# Side-chain replacements in a nanobody against a bacterial thioredoxin family protein

Target, a bacterial thioredoxin family protein: MKEVKLFMFDGCPHCRRAQELIDAILAEHPEYARVPLTVIDERLHPEVADQHDYYYVPTLFVGGEKLMEGAPSREAIEKVFARAVEA

Starting nanobody (VHH): QVQLQESGGGLVQAGGSLRLSCAASGTDFSKYGMGWYRQAPGKQREWVAGITSLGRTKYADFVKGRFTISRDNAKNTVFLQMNSLKPEDTAVYYCNRDYDYGPGYGDPWGKGTQVTVSS

Modelled complex:
Amino acid sequence: MKEVKLFMFDGCPHCRRAQELIDAILAEHPEYARVPLTVIDERLHPEVADQHDYYYVPTLFVGGEKLMEGAPSREAIEKVFARAVEA
Amino acid sequence: QVQLQESGGGLVQAGGSLRLSCAASGTDFSKYGMGWYRQAPGKQREWVAGITSLGRTKYADFVKGRFTISRDNAKNTVFLQMNSLKPEDTAVYYCNRDYDYGPGYGDPWGKGTQVTVSS
């Protein structure tokens, strides 16, 4: 199973929605709760953000693979956690 | 109010280079992304390149490594270095603010700067 990284910044509307969707999905799918999730504020940790290739926030990586970038959707985030568990 | 002023356009032969500038006043745009757009006669305005507030860059597929976007936050200015220009690059070029989470901040468009590439 692989780590999920969420890049965001505090006050970002799309990032807030992504975190709300993550919370809802984890509540509905206890099998995803064991996936390591790291939330990185790109403005507080630009050195971490600079090591990843993305443009918009929010962005979700599974391991080193970018799976969602920009406006979040429930479907996209579900695929992120499914991918992380299957690895 | 935010005012955007594009400059640096001109007439150039195919294969040539130009450097566009976009100066902003009325805001500290270090907190925002910036984008370059272009519009040829009879066509819709299309996105060319963007740069986030932290300096990450993105390019439309047709750029293919020919253009480079950069910014100088101290001067509230964004640049577009255009190399290997082609006749299909002929257009009026505009800049505008974007959010780091998506395009479309909604500033009024400036007058733009004309780029003309002769064959």

The site comprised the target's helical residues Pro13 and His14 and its loop residues Phe9, Cys12, Glu42, Arg43, Tyr54, Tyr55, Tyr56, Val57, Gly70 and Ala71. The nanobody began with its CDR2 loop against target Glu42, Tyr54 and Tyr55, and its CDR3 loop reaching across the Phe9–His14 patch, Arg43, Tyr56 and Val57. Numbering runs sequentially along each chain, without an antibody scheme.

Every structure and binding outcome here came from computational prediction, and none was measured experimentally. Each candidate was built from, and compared with, the working design, the best one up to that point. All replacements were in the binder.

## Ser53→Tyr and Tyr101→Gln

Carrying Ser53→Tyr and Tyr101→Gln, the binder was predicted to bind far worse than the starting design. In CDR3, Tyr101 had rested against target Phe9, Cys12, Pro13, His14 and Val57, while Ser53 in CDR2 only grazed target Arg43. Glutamine may have been a poor substitute for a ring on that largely nonpolar patch, or the new tyrosine too bulky. The candidate could not be placed reliably on the target, leaving the cause open.

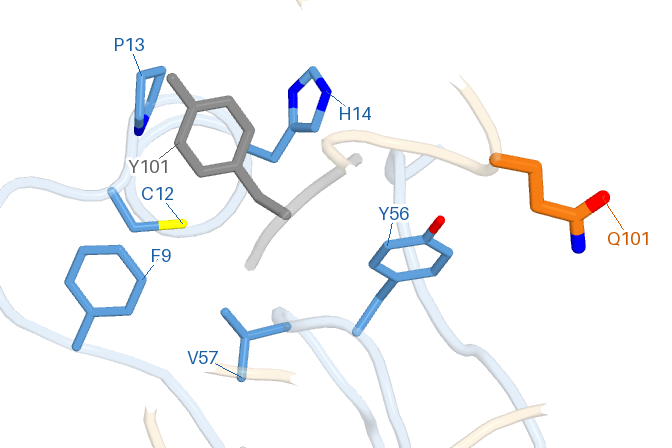
Tyr101→Gln overlaid on the earlier pose near target Phe9, Pro13 and His14, with the old side chain gray, the new one orange and target residues blue. Dashes in these pictures mark polar contacts in a single prediction; the description keeps to bonds found in a majority of the models.

## Tyr99→Asp and Tyr101→Phe

With Tyr99→Asp and Tyr101→Phe, predicted binding suffered badly, and no dependable pose emerged. Phenylalanine kept the ring at 101 and lost only the hydroxyl. Tyr99 had little contact with target Tyr56, but trading it for a small acid could have unsettled CDR3. Neither replacement could be blamed individually.

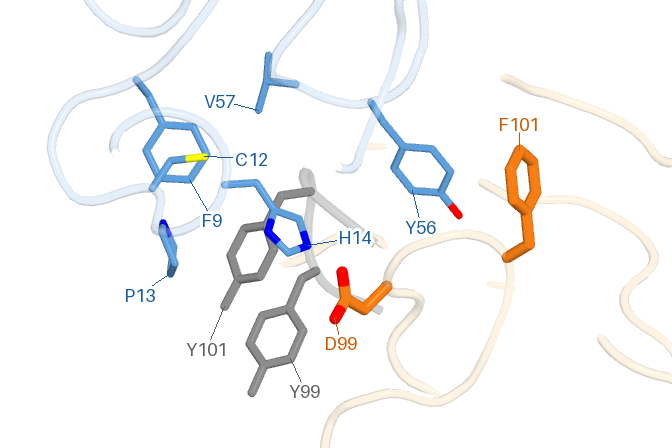
Tyr101→Phe and Tyr99→Asp overlaid on the earlier pose, near target Phe9, His14 and Tyr56.

## Gly102→Leu and Pro103→Phe

The takeaway for Gly102→Leu and Pro103→Phe was a steep drop in computed binding. Pro103 had lain against target Tyr56, which Gly102 just brushed. Glycine allows unusual backbone angles and proline restricts them, so replacing both may have reshaped the loop, though the pose was too uncertain to tell.

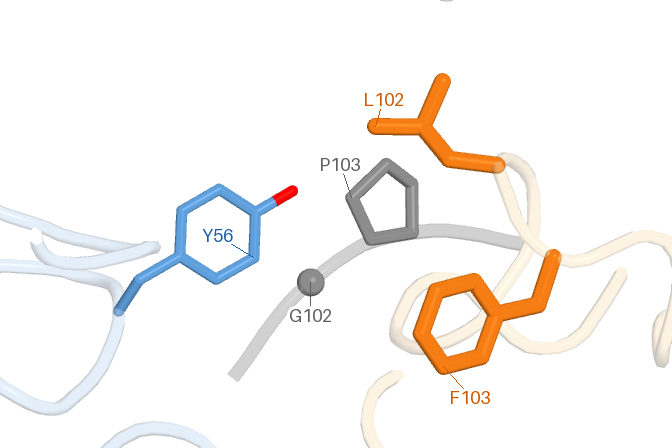
Pro103→Phe and Gly102→Leu overlaid on the earlier pose beside target Tyr56.

## Arg56→Ser and Gly102→Ser

For the Arg56→Ser and Gly102→Ser variant, binding was expected to deteriorate sharply. Arg56 in CDR2 had formed a salt bridge with target Glu42, packed against target Tyr54 and Tyr55, and hydrogen-bonded to their backbones and the Tyr54 side chain. Serine has neither the reach nor the charge for this, making it the likelier culprit, but the replacements came together and gave no credible pose.

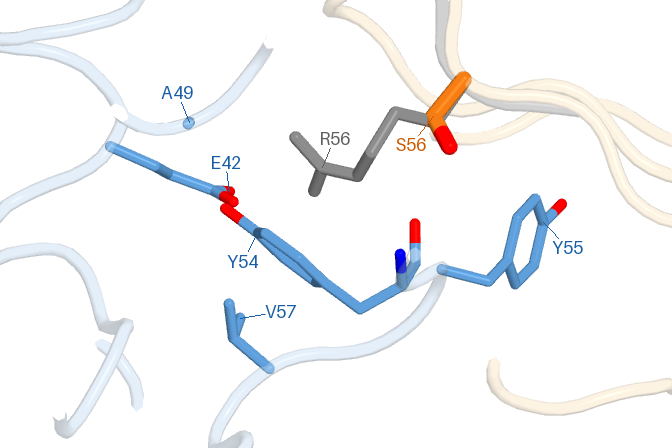
Arg56→Ser overlaid on the earlier pose, with target Glu42, Tyr54 and Tyr55.

## Gly102→Glu

Looking at Gly102→Glu, the predicted verdict was favorable. Where glycine had merely skimmed target Tyr56, glutamate hydrogen-bonded to target His14. A carboxylate is a good partner for a histidine ring's NH, and this new bond plausibly explained the gain. Position 102 evidently did not require glycine. Glu102 entered the working design.

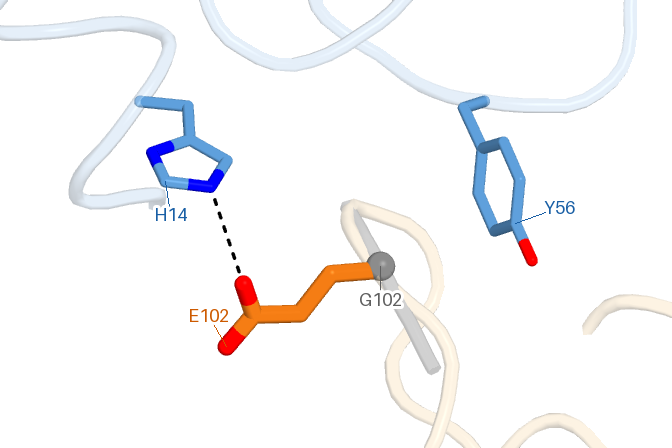
Gly102→Glu, with target His14 and Tyr56.

## Thr52→Val and Tyr101→Trp

Carrying Thr52→Val and Tyr101→Trp, the binder was predicted to bind better than the working design. The partners stayed the same: target Tyr55 for binder position 52, and target Phe9, Cys12, Pro13, His14 and Val57 for position 101. Valine swaps threonine's hydroxyl for a methyl, and tryptophan offers a broader ring, so either might have improved nonpolar packing. Both were carried forward.

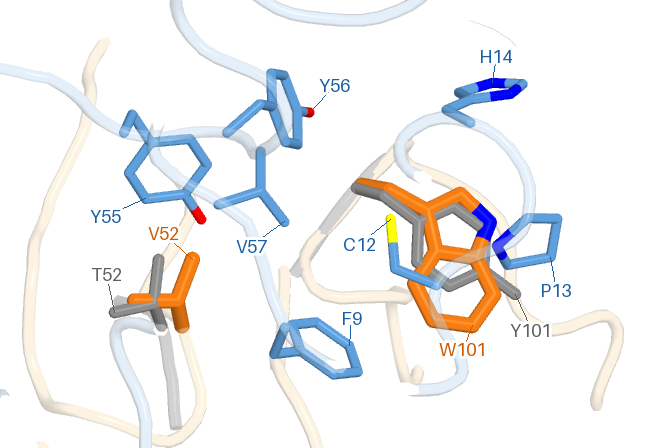
Tyr101→Trp and Thr52→Val, with target Phe9, Cys12, Pro13, His14 and Tyr55.

## Lys31→Arg and Met34→Phe

With Lys31→Arg and Met34→Phe, both in CDR1, modelled binding improved. Lys31 had no consistent target partner, and Arg31 sat near target Arg43, a normally unfavorable meeting of positive charges. Phe34, like the methionine, stayed at the fringe of target Tyr55. These contacts did not explain the gain. Both replacements joined the working design.

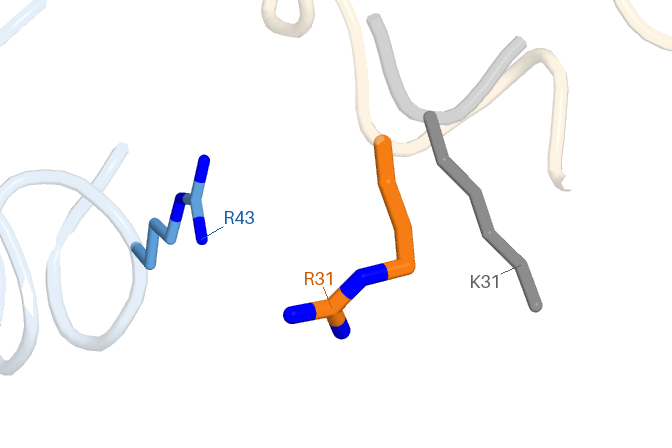
Lys31→Arg beside target Arg43.

## Asp100→Gln and Pro103→Leu

The takeaway for Asp100→Gln and Pro103→Leu was much weaker predicted binding. Asp100 in CDR3 had salt-bridged to target Arg43 despite the nearby negative charge of target Glu42. Gln100 gave up that bridge and hydrogen-bonded to Glu42, keeping the packing on target Phe9 and the backbone bond to target Val57. Leu103 lost proline's contact with target Tyr56.

Elsewhere, binder Trp101 left target Val57 and binder Glu102 lost its bond to target His14, suggesting that CDR3 had shifted. A new hydrogen bond from binder Asp98 to target Tyr55 apparently did not compensate.

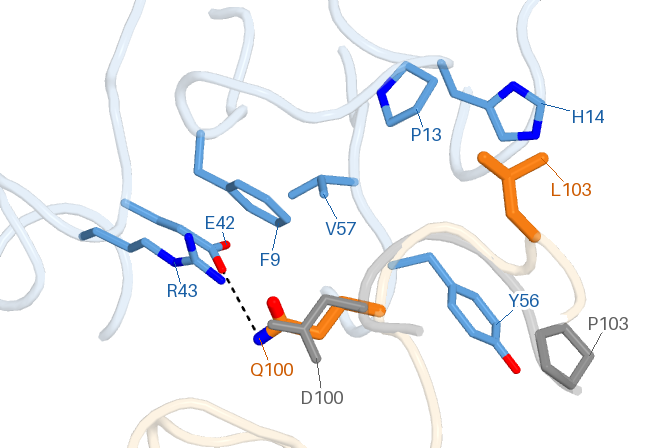
Asp100→Gln and Pro103→Leu, with target Glu42, Arg43, Tyr56 and Val57.

## Arg56→Lys and Thr57→Tyr

For the Arg56→Lys and Thr57→Tyr variant, binding was expected to weaken. Lysine kept the positive charge but lost the contacts with target Glu42 and Tyr55. It instead hydrogen-bonded to the backbone of target Ala49 and His52 and lay against target Ala49 and Tyr54. Binder Tyr57, like the threonine, scarcely met target Tyr55. Arginine's flat guanidinium group, which can donate hydrogen bonds in several directions, may therefore have mattered beyond its charge, although the tyrosine could also have contributed.

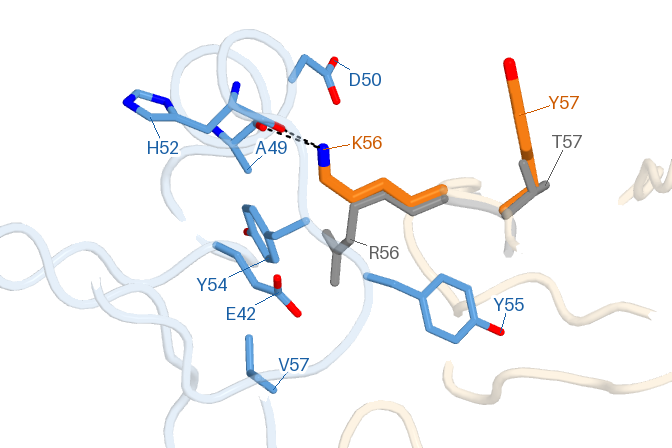
Arg56→Lys and Thr57→Tyr, with target Glu42, Ala49, His52, Tyr54 and Tyr55.

## Glu102→Leu

Looking at Glu102→Leu, the computed verdict was unfavorable. Leucine still reached target His14 but could only lean against it. Together with the earlier gain over glycine, this suggested that the hydrogen bond was worth more here than nonpolar contact.

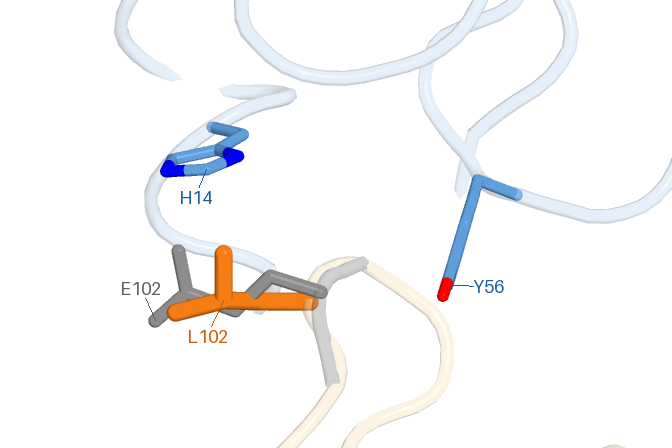
Glu102→Leu, with target His14 and Tyr56.

## Asp100→Pro

Carrying Asp100→Pro, the binder was predicted to bind far worse than the working design. The salt bridge to target Arg43, backbone bond to target Val57 and packing on target Phe9 gave way to a glancing contact with target Tyr56. Binder Trp101 also lost target Phe9 and Val57, and binder Glu102 lost its bond to target His14. Proline has no charge or backbone NH and constrains the chain, so it probably both removed an anchor and displaced its neighbors.

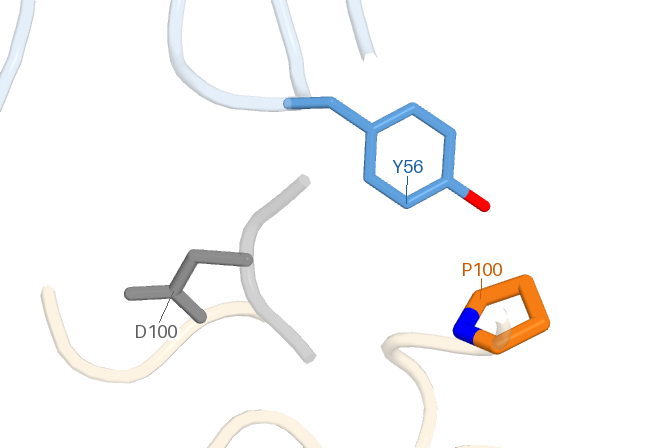
Asp100→Pro near target Tyr56, with the old binder overlaid on the new pose.

## Val52→Arg and Thr57→Tyr

With Val52→Arg and Thr57→Tyr, modelled binding suffered. Arg52 kept valine's packing on target Tyr55, bonded to its backbone and formed a salt bridge with target Glu42, while binder Tyr57 stayed peripheral. However, binder Arg56 lost those same polar links and turned toward target Asp50 and the backbone of target Ala49 and His52. Binder Leu54 also came away from target Glu42. The arginines appeared to compete for one spot, so the new salt bridge only replaced an existing one.

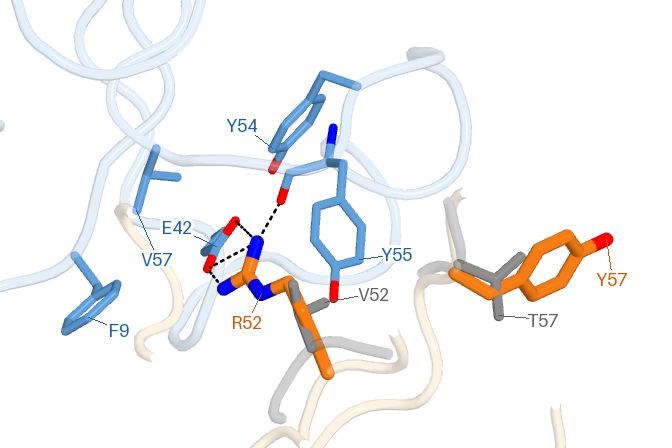
Val52→Arg and Thr57→Tyr, with target Glu42, Tyr54 and Tyr55.

## Ile51→Leu and Pro103→Gly

The takeaway for Ile51→Leu and Pro103→Gly was a large predicted loss of binding, with no trustworthy pose. Ile51 in CDR2 had bonded to target Tyr55 through its backbone, which leucine could in principle also do. Glycine removed the ring that met target Tyr56 and would have loosened CDR3. That seemed the more disruptive change, but it was not isolated.

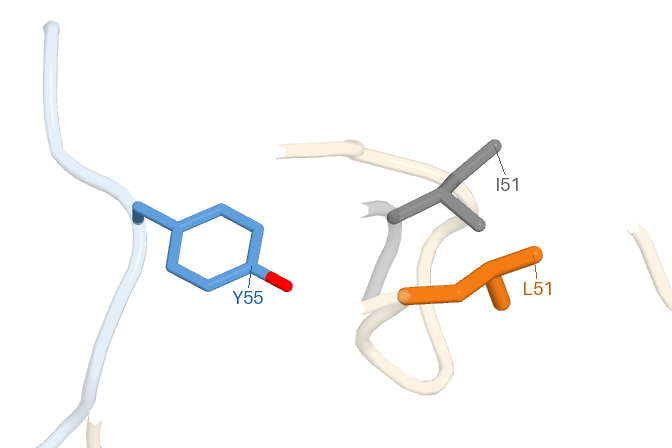
Ile51→Leu near target Tyr55.

## Pro103→Asp

For the Pro103→Asp variant, binding was expected to deteriorate greatly. Aspartate lost the contact with target Tyr56 and found no lasting partner. Binder Asp100 also lost its salt bridge to target Arg43, binder Trp101 its packing on target Val57, and binder Arg56 its bond to the target Tyr54 side chain. Such widespread effects from a single replacement suggested that proline held CDR3 in shape as well as meeting the tyrosine.

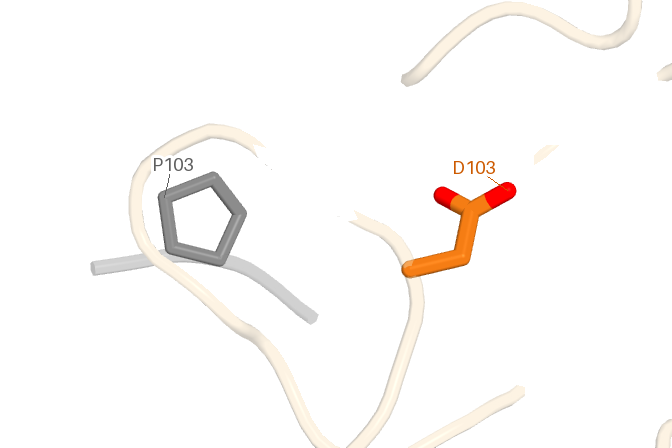
Pro103→Asp, with the old binder overlaid on the new pose and no target residue near enough to draw.

## Arg56→Met and Pro103→Thr

Looking at Arg56→Met and Pro103→Thr, the predicted verdict was strongly unfavorable, and the binder's placement was uncertain. Methionine is long but cannot form a salt bridge with target Glu42, and threonine lacks the rigid ring that had rested on target Tyr56. Either loss might have sufficed.

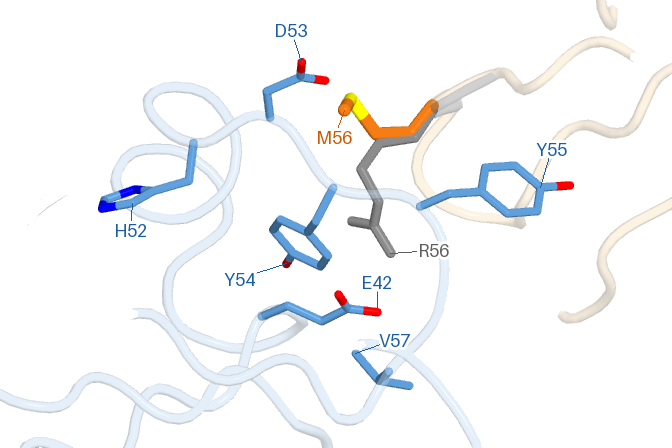
Arg56→Met overlaid on the earlier pose, with target Glu42, Tyr54 and Tyr55.

## Asp98→Glu

Carrying Asp98→Glu, the binder was predicted to bind better than the working design. Asp98 in CDR3 had no regular target contact, whereas glutamate, longer by a methylene, just reached target Tyr55. So light a touch did not clearly account for the gain. Glu98 was kept.

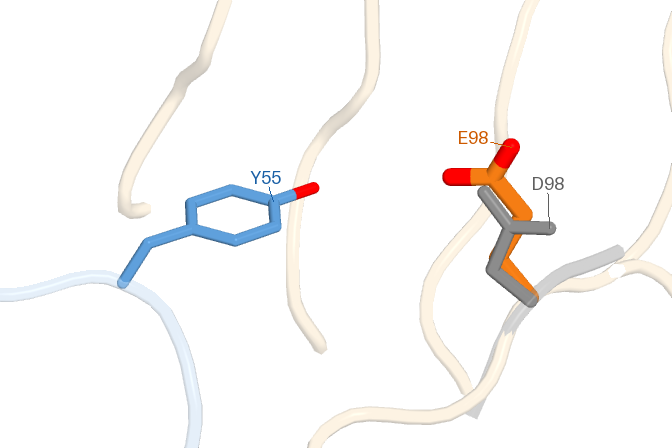
Asp98→Glu near target Tyr55.

## Thr57→Ala

With Thr57→Ala, computed binding was essentially unaffected. Both side chains sat at the margin of target Tyr55, suggesting that threonine's hydroxyl and methyl added little. The working design retained Thr57.

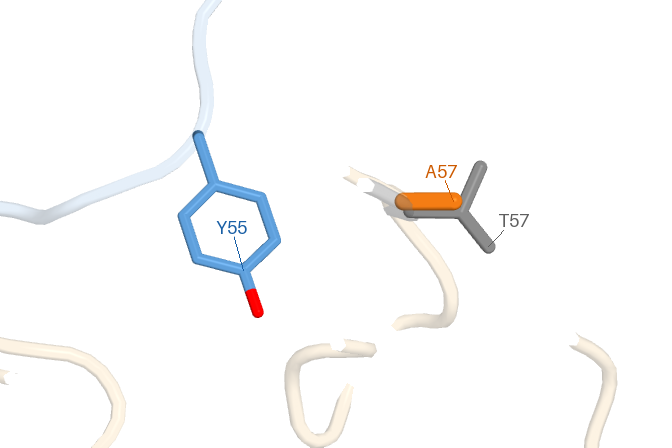
Thr57→Ala near target Tyr55.

## The final design

The best design carried Lys31→Arg, Met34→Phe, Thr52→Val, Asp98→Glu, Tyr101→Trp and Gly102→Glu. It was predicted to bind far better than the starting nanobody, with a confidently modelled interface. In that model, the backbones of binder Arg31 and Gly50 also hydrogen-bonded to target Arg43 and Tyr55, respectively, while binder Trp101 no longer packed against target Val57.

Final sequence: QVQLQESGGGLVQAGGSLRLSCAASGTDFSRYGFGWYRQAPGKQREWVAGIVSLGRTKYADFVKGRFTISRDNAKNTVFLQMNSLKPEDTAVYYCNREYDWEPGYGDPWGKGTQVTVSS

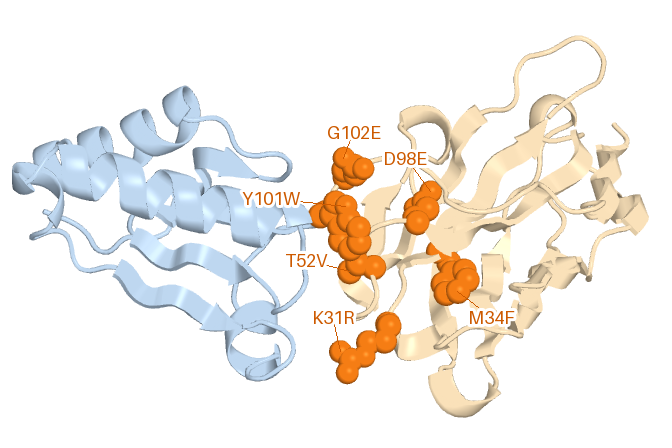
The whole final complex, with the target pale blue, the binder pale orange and side chains that differ from the start as orange spheres.

## What this target wants from a binder

In CDR2, the predictions favored arginine at binder position 56, linking target Glu42, Tyr54 and Tyr55, although its substitutes were only tested alongside other replacements. Binder Val52 and Lys58 packed against target Tyr55, and binder Leu54 against target Glu42. Position 57 tolerated alanine, while both candidates with tyrosine there fared worse.

In CDR3, they favored aspartate at 100 to pair with target Arg43 while its backbone bonded to target Val57, and a broad aromatic ring at 101 over target Phe9, Cys12, Pro13 and His14. Position 102 did best with glutamate hydrogen-bonding to target His14, and 103 with proline against target Tyr56. Glu98 and the Arg31–Phe34 pair were also favored, for unclear reasons.

The predictions argued against proline at 100, leucine in place of Glu102, and a second arginine at 52 competing for target Glu42. They argued most consistently against replacing Pro103, since every candidate without it was predicted to bind far worse.